Researcher: The target is arsenate reductase from bacteria, an enzyme that reduces arsenate to arsenite, and the sequence may be only one domain of it. Target sequence: MIKMYGIPNCDTVKKAKKFLEEGGVEFSFVDFKKTAPTEKDIKNWKKSFGEWPINKRGTTYRKLKDEFESASDAEVVKLICDNSSVIKRPILEQDGKTLCLGFDKEVFGSLV
The binder is a nanobody, and both chains are numbered sequentially as shown. Starting sequence: EVQLVESGGGLVQAGGSLRLSCVASGIDISLSILAWYRQPPGNERDWVATIGPRRTLYADSVKGRFTVSRDNAKNTLYLQMNSLEPEDTATYYCWDFFTDIWGQGTLVTVSS

A model of the two together, with the target as the first chain:
Amino acid sequence: MIKMYGIPNCDTVKKAKKFLEEGGVEFSFVDFKKTAPTEKDIKNWKKSFGEWPINKRGTTYRKLKDEFESASDAEVVKLICDNSSVIKRPILEQDGKTLCLGFDKEVFGSLV
Amino acid sequence: EVQLVESGGGLVQAGGSLRLSCVASGIDISLSILAWYRQPPGNERDWVATIGPRRTLYADSVKGRFTVSRDNAKNTLYLQMNSLEPEDTATYYCWDFFTDIWGQGTLVTVSS
């Protein structure tokens, strides 16, 4: 089972969805606007993939850079939850394992 | 600059075969989804076949008769068309997902 998390109006997410659709890959989509990420989700993505799901190039991260850089792991989880626009998207999972954070051409290409 | 150039079209009798080529330049097709479409005279463009790095998909009307393939070393997409029928008459186009670029088309005419 392939699962994609993101915001449906995001151009990158739209392209990632269409890529899998054009490649004939079935997936479920979790809309962050309808189902906000939980602290458990964020911890699971970090554990599974090995890094926090943060878009460091985005405006939200840049505004909060000092807070993120001085934060403990527990504080990072809370910062992400409180500022969910910082979350890197899409997030792709297969059978509970995080395959990538963002639209990674090699990972997506391996599925189609 | 990205270009897709189709070739191999022509006049063929019903029951015959033809092989189309689409040479890509300015992109590496190895991780992309590519597709063949066709436009019958006076009609809209129809999907024919899609190829990703690992999968191929076919329209029902061409299954068992057409085979899409790629040669990544030559950066080329192919369409082998067998058992051609007059309704296969069309201009055939190749398309690349990542660039959203179409080729110029190659005309296939199948006479009865």
How does this starting design sit?

Modeller: It covers two neighbouring stretches of the target: a helix with F19, E22 and G23 that runs into the loop residues G24 and V25, and the C-terminal end, from F103 through the helix K105–L111 to V112. From CDR1, binder L31 lies against target E106, and I33 against F19, E22 and V112. In CDR2, R54 and R55 pair backbone to backbone with V112, while their side chains hydrogen-bond to the backbones of S110 and G24. In CDR3, W95, F97 and F98 cover the first helix, and F98 also reaches F103 and K105. All of this is modelled: whether a change helps or hurts binding is a computed prediction, as are the structures, and no measurement has confirmed either.

Researcher: The first change is P53Y, in CDR2. What does the proline do?

Modeller: P53 rests on target G109 and V112. The change is predicted to weaken binding by a wide margin, so the proline stays. Y53 gains a backbone pairing with V112 but loses the side-chain packing. A bulky aromatic may fit poorly here, though the contacts don't fully explain so large a drop.

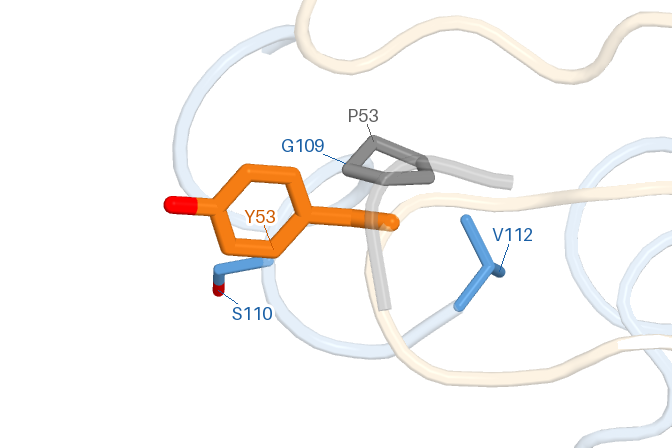
Close-up of P53Y, with the old side chain in gray, the new one in orange, and target residues G109, S110 and V112 in blue. Only one of the repeated predictions is pictured each time, with dashes for its possible hydrogen bonds; the description keeps to bonds found in a majority of the models.

Researcher: Two positions along, take R55S.

Modeller: R55 hydrogen-bonds through its side chain to the backbone of target G24, packs on V112 and pairs with V112's backbone. The serine version ranks lower, and R55 is kept. The backbone pairing survives and S55's side chain bonds to V112's backbone, but the link to G24 is gone. Serine is probably too short to replace arginine's reach.

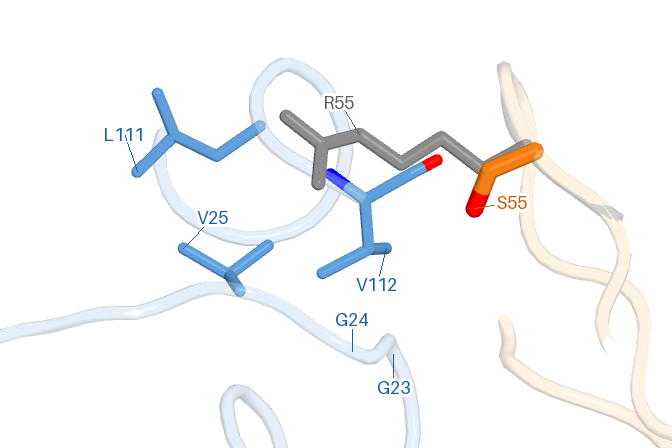
Close-up of R55S beside target residues G23, G24, V25, L111 and V112.

Researcher: Now a double change, I33V/P53K, joining CDR1 and CDR2.

Modeller: I33 packs on target F19, E22 and V112, and P53 on G109 and V112. Together the changes are predicted to strengthen binding, and both enter the working design. The nanobody shifts on the target. V33 now packs on F19, G109 and V112, while K53 only grazes V112. Around target E22, binder Y37 gains a hydrogen bond, W47 gains packing, and T50's side chain bonds to the backbone. In exchange, R54 loses its packing on S110, and F97 leaves K15 and K18. The new polar contacts at E22 may explain the gain, but the round cannot say which change brings them.

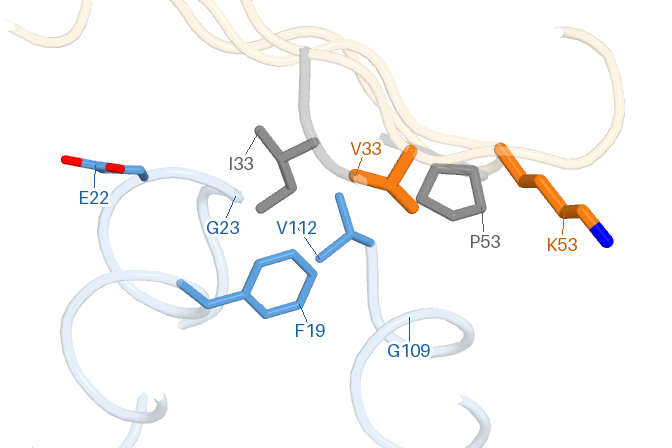
Close-up of I33V and P53K with target residues F19, E22, G23, G109 and V112.

Researcher: In CDR3, what about F98Y?

Modeller: In the shifted pose, F98 packs on target K105, E106 and G109. Tyrosine is predicted to be beneficial here, and the working design takes it up. Y98 keeps all those neighbours, while R54 loses its packing on L111. The contacts show no new bond, so the reason is an inference: a hydroxyl probably suits a spot beside a lysine and a glutamate better than a purely greasy ring.

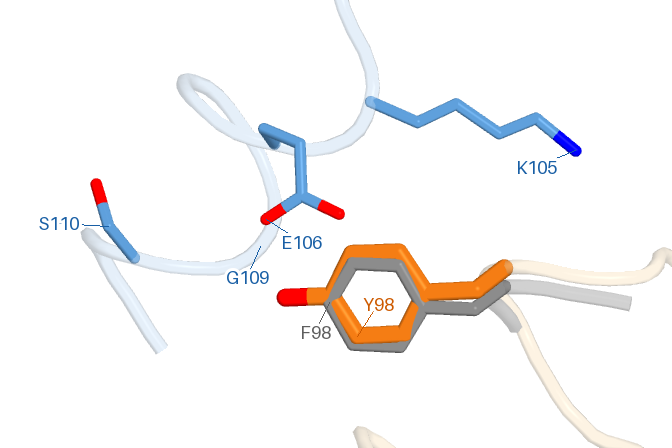
Close-up of F98Y facing target residues K105, E106, G109 and S110.

Researcher: Back to position 55, this time with an aromatic: R55F.

Modeller: R55 now reaches further. Its side chain hydrogen-bonds to the backbones of target G24 and L111 and packs on V25 and V112, and its backbone still pairs with V112. Phenylalanine ranks far lower, so the arginine remains. The model cannot place this version with confidence, which leaves no contacts to read. Phenylalanine's side chain cannot hydrogen-bond, and that loss is a likely part of the problem.

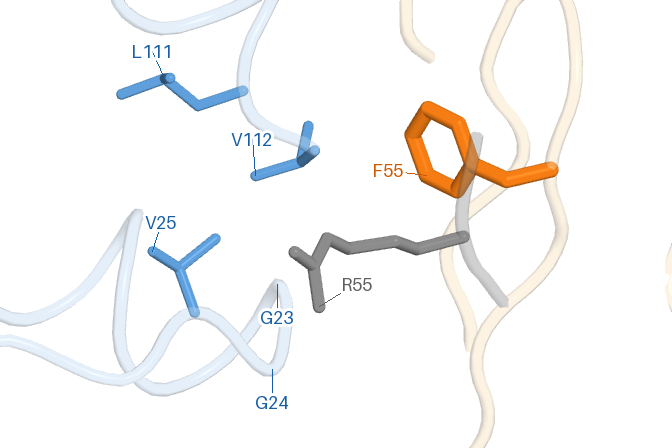
Close-up of R55F with target residues G23, G24, V25, L111 and V112.

Researcher: F97W swaps one CDR3 aromatic for a larger one. What is the phenylalanine touching?

Modeller: Target F19, F103, K105, F108 and G109, with a hydrogen bond from its own backbone to K105. The change is predicted to be neutral, and F97 is retained. W97 keeps most of that packing and the backbone bond, swaps G109 for K15, and adds a side-chain bond to K105's backbone. Either ring seems able to fill this greasy patch.

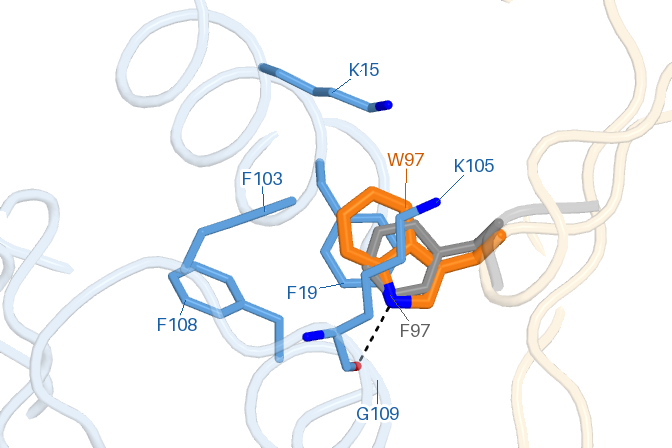
Close-up of F97W among target residues K15, F19, F103, K105, F108 and G109.

Researcher: Next door, Y98D puts an acid where the tyrosine is.

Modeller: Y98 packs on target K105, E106 and G109. Aspartate is predicted to be strongly deleterious, and Y98 stays. No reliable pose comes out, so the contacts cannot say why. Aspartate lacks the ring, and its negative charge would sit near that of E106, which may outweigh any attraction to K105.

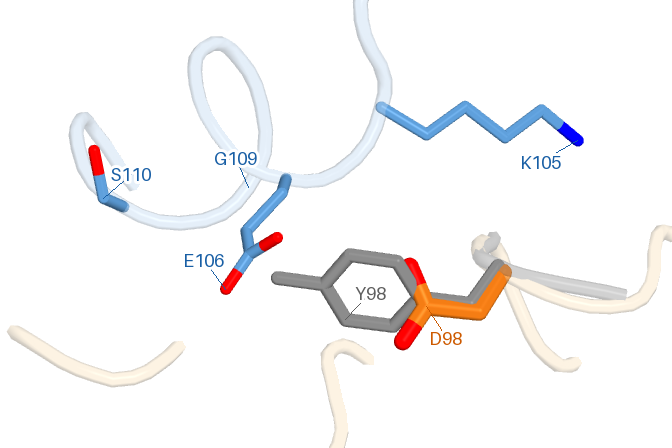
Close-up of Y98D with target residues K105, E106, G109 and S110.

Researcher: Then a pair, T50R/F97S, one change in CDR2 and one in CDR3.

Modeller: T50's side chain hydrogen-bonds to the backbone of target E22. F97 packs on F19, F103, K105, F108 and G109 and bonds to K105 through its backbone. The pair is predicted to diminish binding severely, and neither change is kept. The complex cannot be placed confidently. Serine gives up a large greasy surface and arginine adds bulk and charge, but this round cannot separate them.

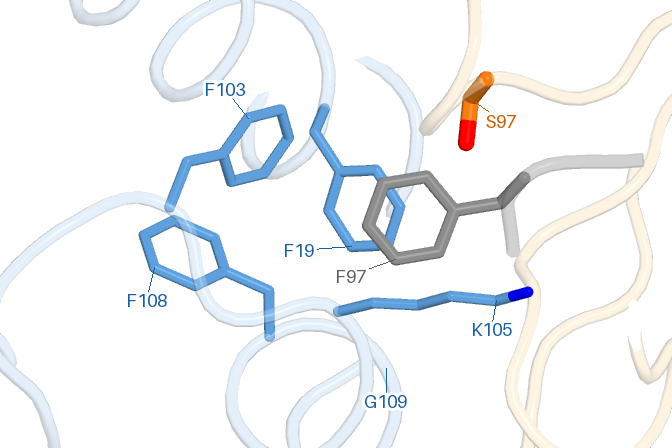
Close-up of F97S with target residues F19, F103, K105, F108 and G109.

Researcher: L57A trims a CDR2 side chain. What does the leucine cover?

Modeller: Target E22, G23 and G24. The alanine version ranks higher, and A57 joins the working design. It touches only G23, and F97 loses its packing on F108, so the contact list shrinks and does not explain the gain. Perhaps a small side chain simply sits more comfortably against the glycines.

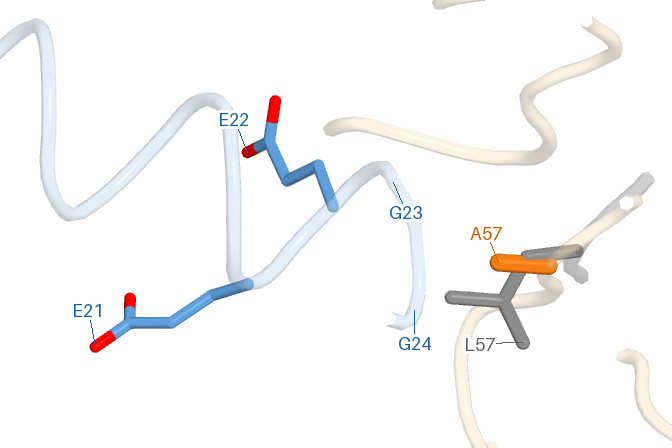
Close-up of L57A beside target residues E21, E22, G23 and G24.

Researcher: Another CDR2 pair: G52L/R54Y.

Modeller: G52 just brushes target V112. R54 does more: its side chain bonds to S110's backbone, and it both packs on V112 and pairs with it backbone to backbone. Together the changes are predicted to be very harmful, so both originals stay. There is no dependable pose to examine. Losing arginine's charge and reach may matter, as may leucine's bulk in place of glycine, and neither is isolated.

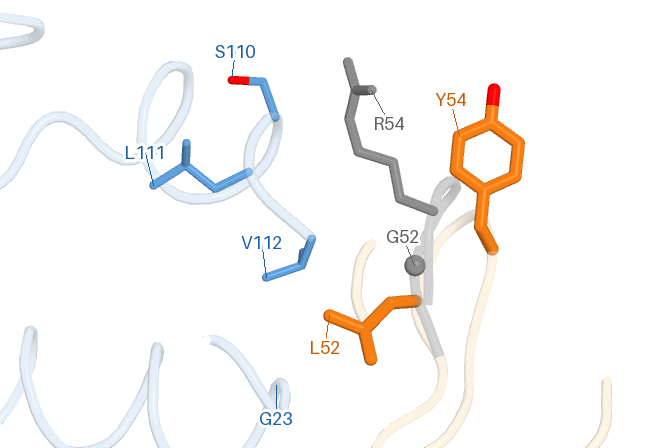
Close-up of R54Y and G52L with target residues G23, S110, L111 and V112.

Researcher: V33I/F97L changes two greasy residues to other greasy ones. What is at stake?

Modeller: V33 packs on target F19, G109 and V112. F97 packs on F19, F103, K105 and G109, with its backbone bond to K105. The pair is predicted to weaken binding greatly, and the working design keeps V33 and F97. I33 loses F19, L97 loses F103 and G109, and Y98 also comes away from G109. Leucine has no flat aromatic ring, a plausible reason, but the blame cannot be divided between the two.

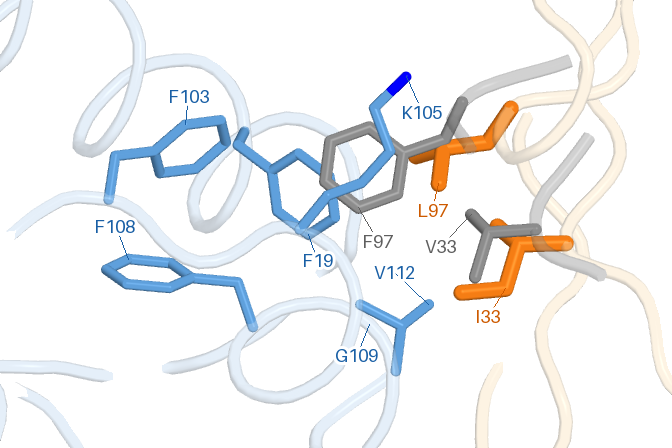
Close-up of F97L and V33I with target residues F19, F103, K105, F108, G109 and V112.

Researcher: T50A tests the threonine by itself.

Modeller: T50 offers one side-chain hydrogen bond, to the backbone of target E22. Alanine ranks far lower, and T50 stays. A50 merely brushes E22 and cannot make that bond through its side chain, which is the likeliest reason, even if the size of the drop seems large for one contact.

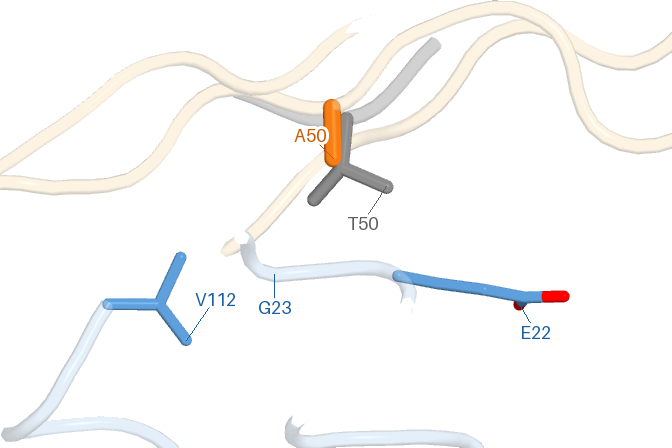
Close-up of T50A with target residues E22, G23 and V112.

Researcher: At position 98, how does a small greasy side chain do, as in Y98V?

Modeller: Y98 packs on target K105 and G109. Valine is predicted to be deleterious, and the tyrosine is kept. V98 hardly reaches K105, and F97's regained packing on F108 does not make up for it. Valine probably lacks both the size and the polar group this spot favors.

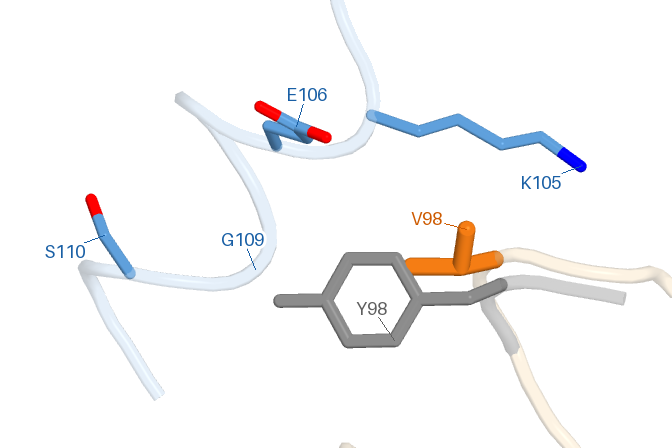
Close-up of Y98V with target residues K105, E106, G109 and S110.

Researcher: Another pair now, V33P/A57M.

Modeller: V33 packs on target F19, G109 and V112, while A57 touches G23. The two together are predicted to be harmless but no improvement, so neither is adopted. P33 loses V112, and M57 spreads over E22, G23 and G24. T50 loses its bond to E22's backbone, and R55 leaves V25 and V112. Against that, R55 gains a side-chain bond to G23's backbone and packing on G24, and W95 packs on F19. Gains and losses seem to balance.

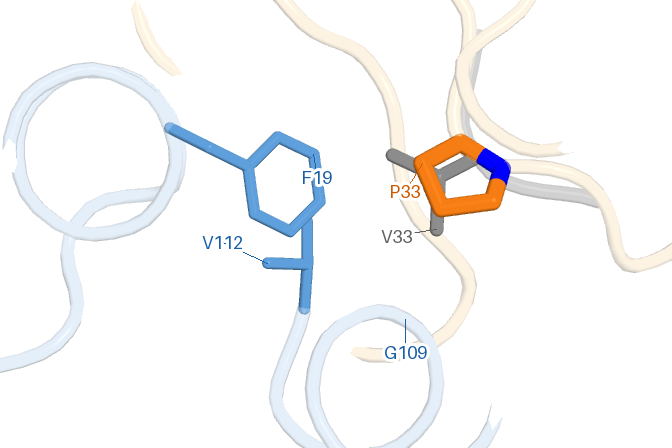
Close-up of V33P with target residues F19, G109 and V112.

Researcher: D100I sits near the end of CDR3. Does the aspartate touch anything?

Modeller: It barely meets target K105. Isoleucine is predicted to be harmful, though not drastically, and D100 remains. I100 grazes the same lysine, so the contacts show no difference. Swapping a negative charge near a positive one for a greasy side chain is a reasonable explanation.

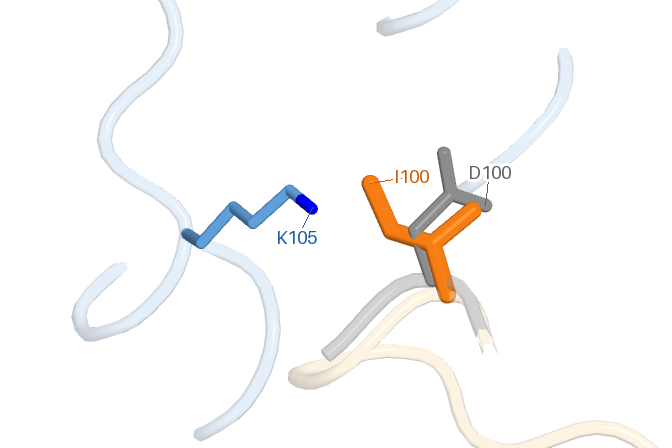
Close-up of D100I with target residue K105.

Researcher: T50R now comes without a partner.

Modeller: T50 still holds the backbone of target E22. Arginine alone is predicted to weaken binding by a large margin, so T50 stays. R50 makes plenty of contact: a side-chain bond to F19's backbone, and packing on F19, E22 and G23. But R55 loses V25 and its backbone pairing with V112. The larger side chain probably disturbs its neighbours. This also shows that arginine at 50 is enough to account for a large loss in the earlier pair, leaving the serine's share unknown.

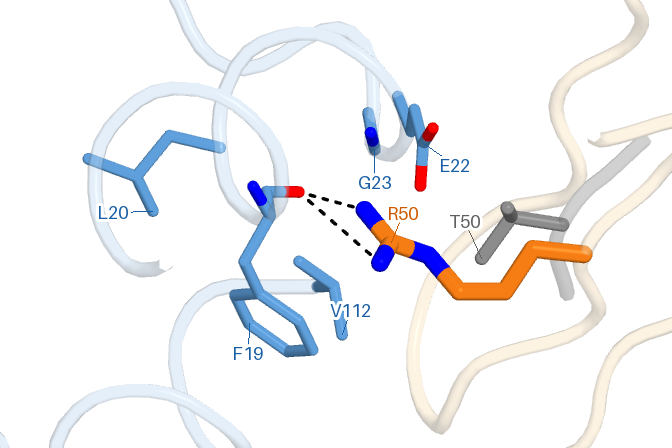
Close-up of T50R with target residues F19, L20, E22, G23 and V112.

Researcher: F97Y adds a hydroxyl to the other CDR3 ring.

Modeller: F97 packs on target F19, F103, K105 and G109, and its backbone bonds to K105. Tyrosine ranks level with phenylalanine, so F97 stays. Y97 loses F103 but adds a side-chain bond to K105's backbone, and Y98's backbone now bonds to K105 too. The new polar contacts seem only to offset the lost greasy one.

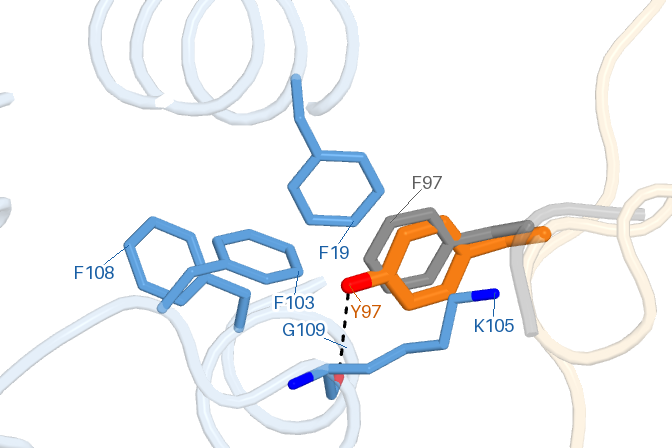
Close-up of F97Y with target residues F19, F103, K105, F108 and G109.

Researcher: And Y98N, polar but without a ring?

Modeller: Y98 packs on target K105 and G109. Asparagine is predicted to diminish binding, and Y98 is kept. N98 only skims K105. Being polar is evidently not enough in the model; the ring's surface seems to be needed as well.

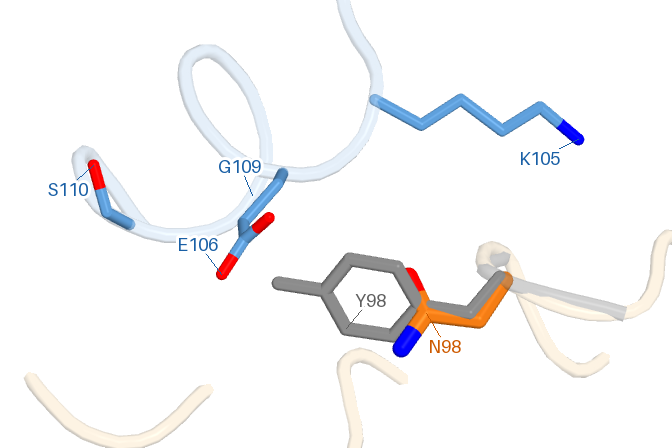
Close-up of Y98N with target residues K105, E106, G109 and S110.

Researcher: T50Y/A57F places two aromatics in CDR2.

Modeller: T50 bonds to the backbone of target E22, and A57 packs on G23. The pair ranks far lower, and the working design is unchanged. Y50 packs on F19 and E22, and F57 on E22, G23 and G24, yet Y37 loses its bond to E22, R54 its packing on V112, and R55 its packing on V25. Two bulky rings probably crowd out better contacts, though their effects cannot be separated.

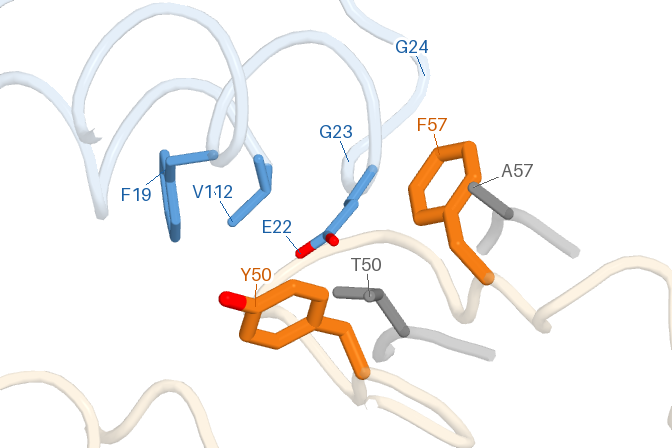
Close-up of A57F and T50Y with target residues F19, E22, G23, G24 and V112.

Researcher: So where does the working design end up?

Modeller: The best design carries I33V, P53K, L57A and F98Y, and is predicted to bind far more strongly than the start. Final sequence: EVQLVESGGGLVQAGGSLRLSCVASGIDISLSVLAWYRQPPGNERDWVATIGKRRTAYADSVKGRFTVSRDNAKNTLYLQMNSLEPEDTATYYCWDFYTDIWGQGTLVTVSS

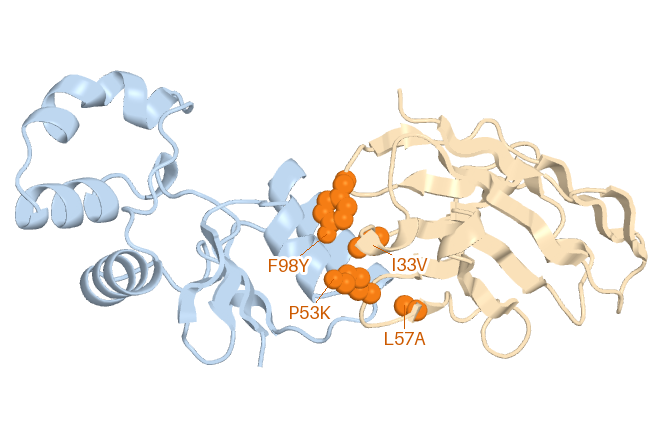
The whole final complex, with the target in pale blue, the binder in pale orange, and the side chains that differ from the start as orange spheres.

Researcher: What does this target want from a binder?

Modeller: The predictions favor an aromatic at 97, over target F19, F103 and K105: phenylalanine, tyrosine and tryptophan rank alike. At 98 they favor tyrosine, with both ring and hydroxyl, against K105 and G109. At 50 they favor threonine, small and able to bond to E22's backbone. That bond is not indispensable, since it vanishes in the neutral V33P/A57M round. At 55 they favor arginine, long enough to bond to the backbone near the C-terminus and pack on V25 and V112. R54 makes similar contacts with S110 and V112, but was only tested alongside G52.

Researcher: And what should be avoided?

Modeller: Bulk or lost polarity at 50, short or greasy replacements at 55, and an acid or a small side chain at 98. At 57, alanine beats leucine; larger residues there were tried only in pairs. Tyrosine at 53 looks poor, while lysine is favored only in company with V33, so its own share is unknown. An acid at 100, near K105, is worth keeping. More contact is no guarantee of a better rank: R50 adds contacts and drops far, while A57 sheds them and rises.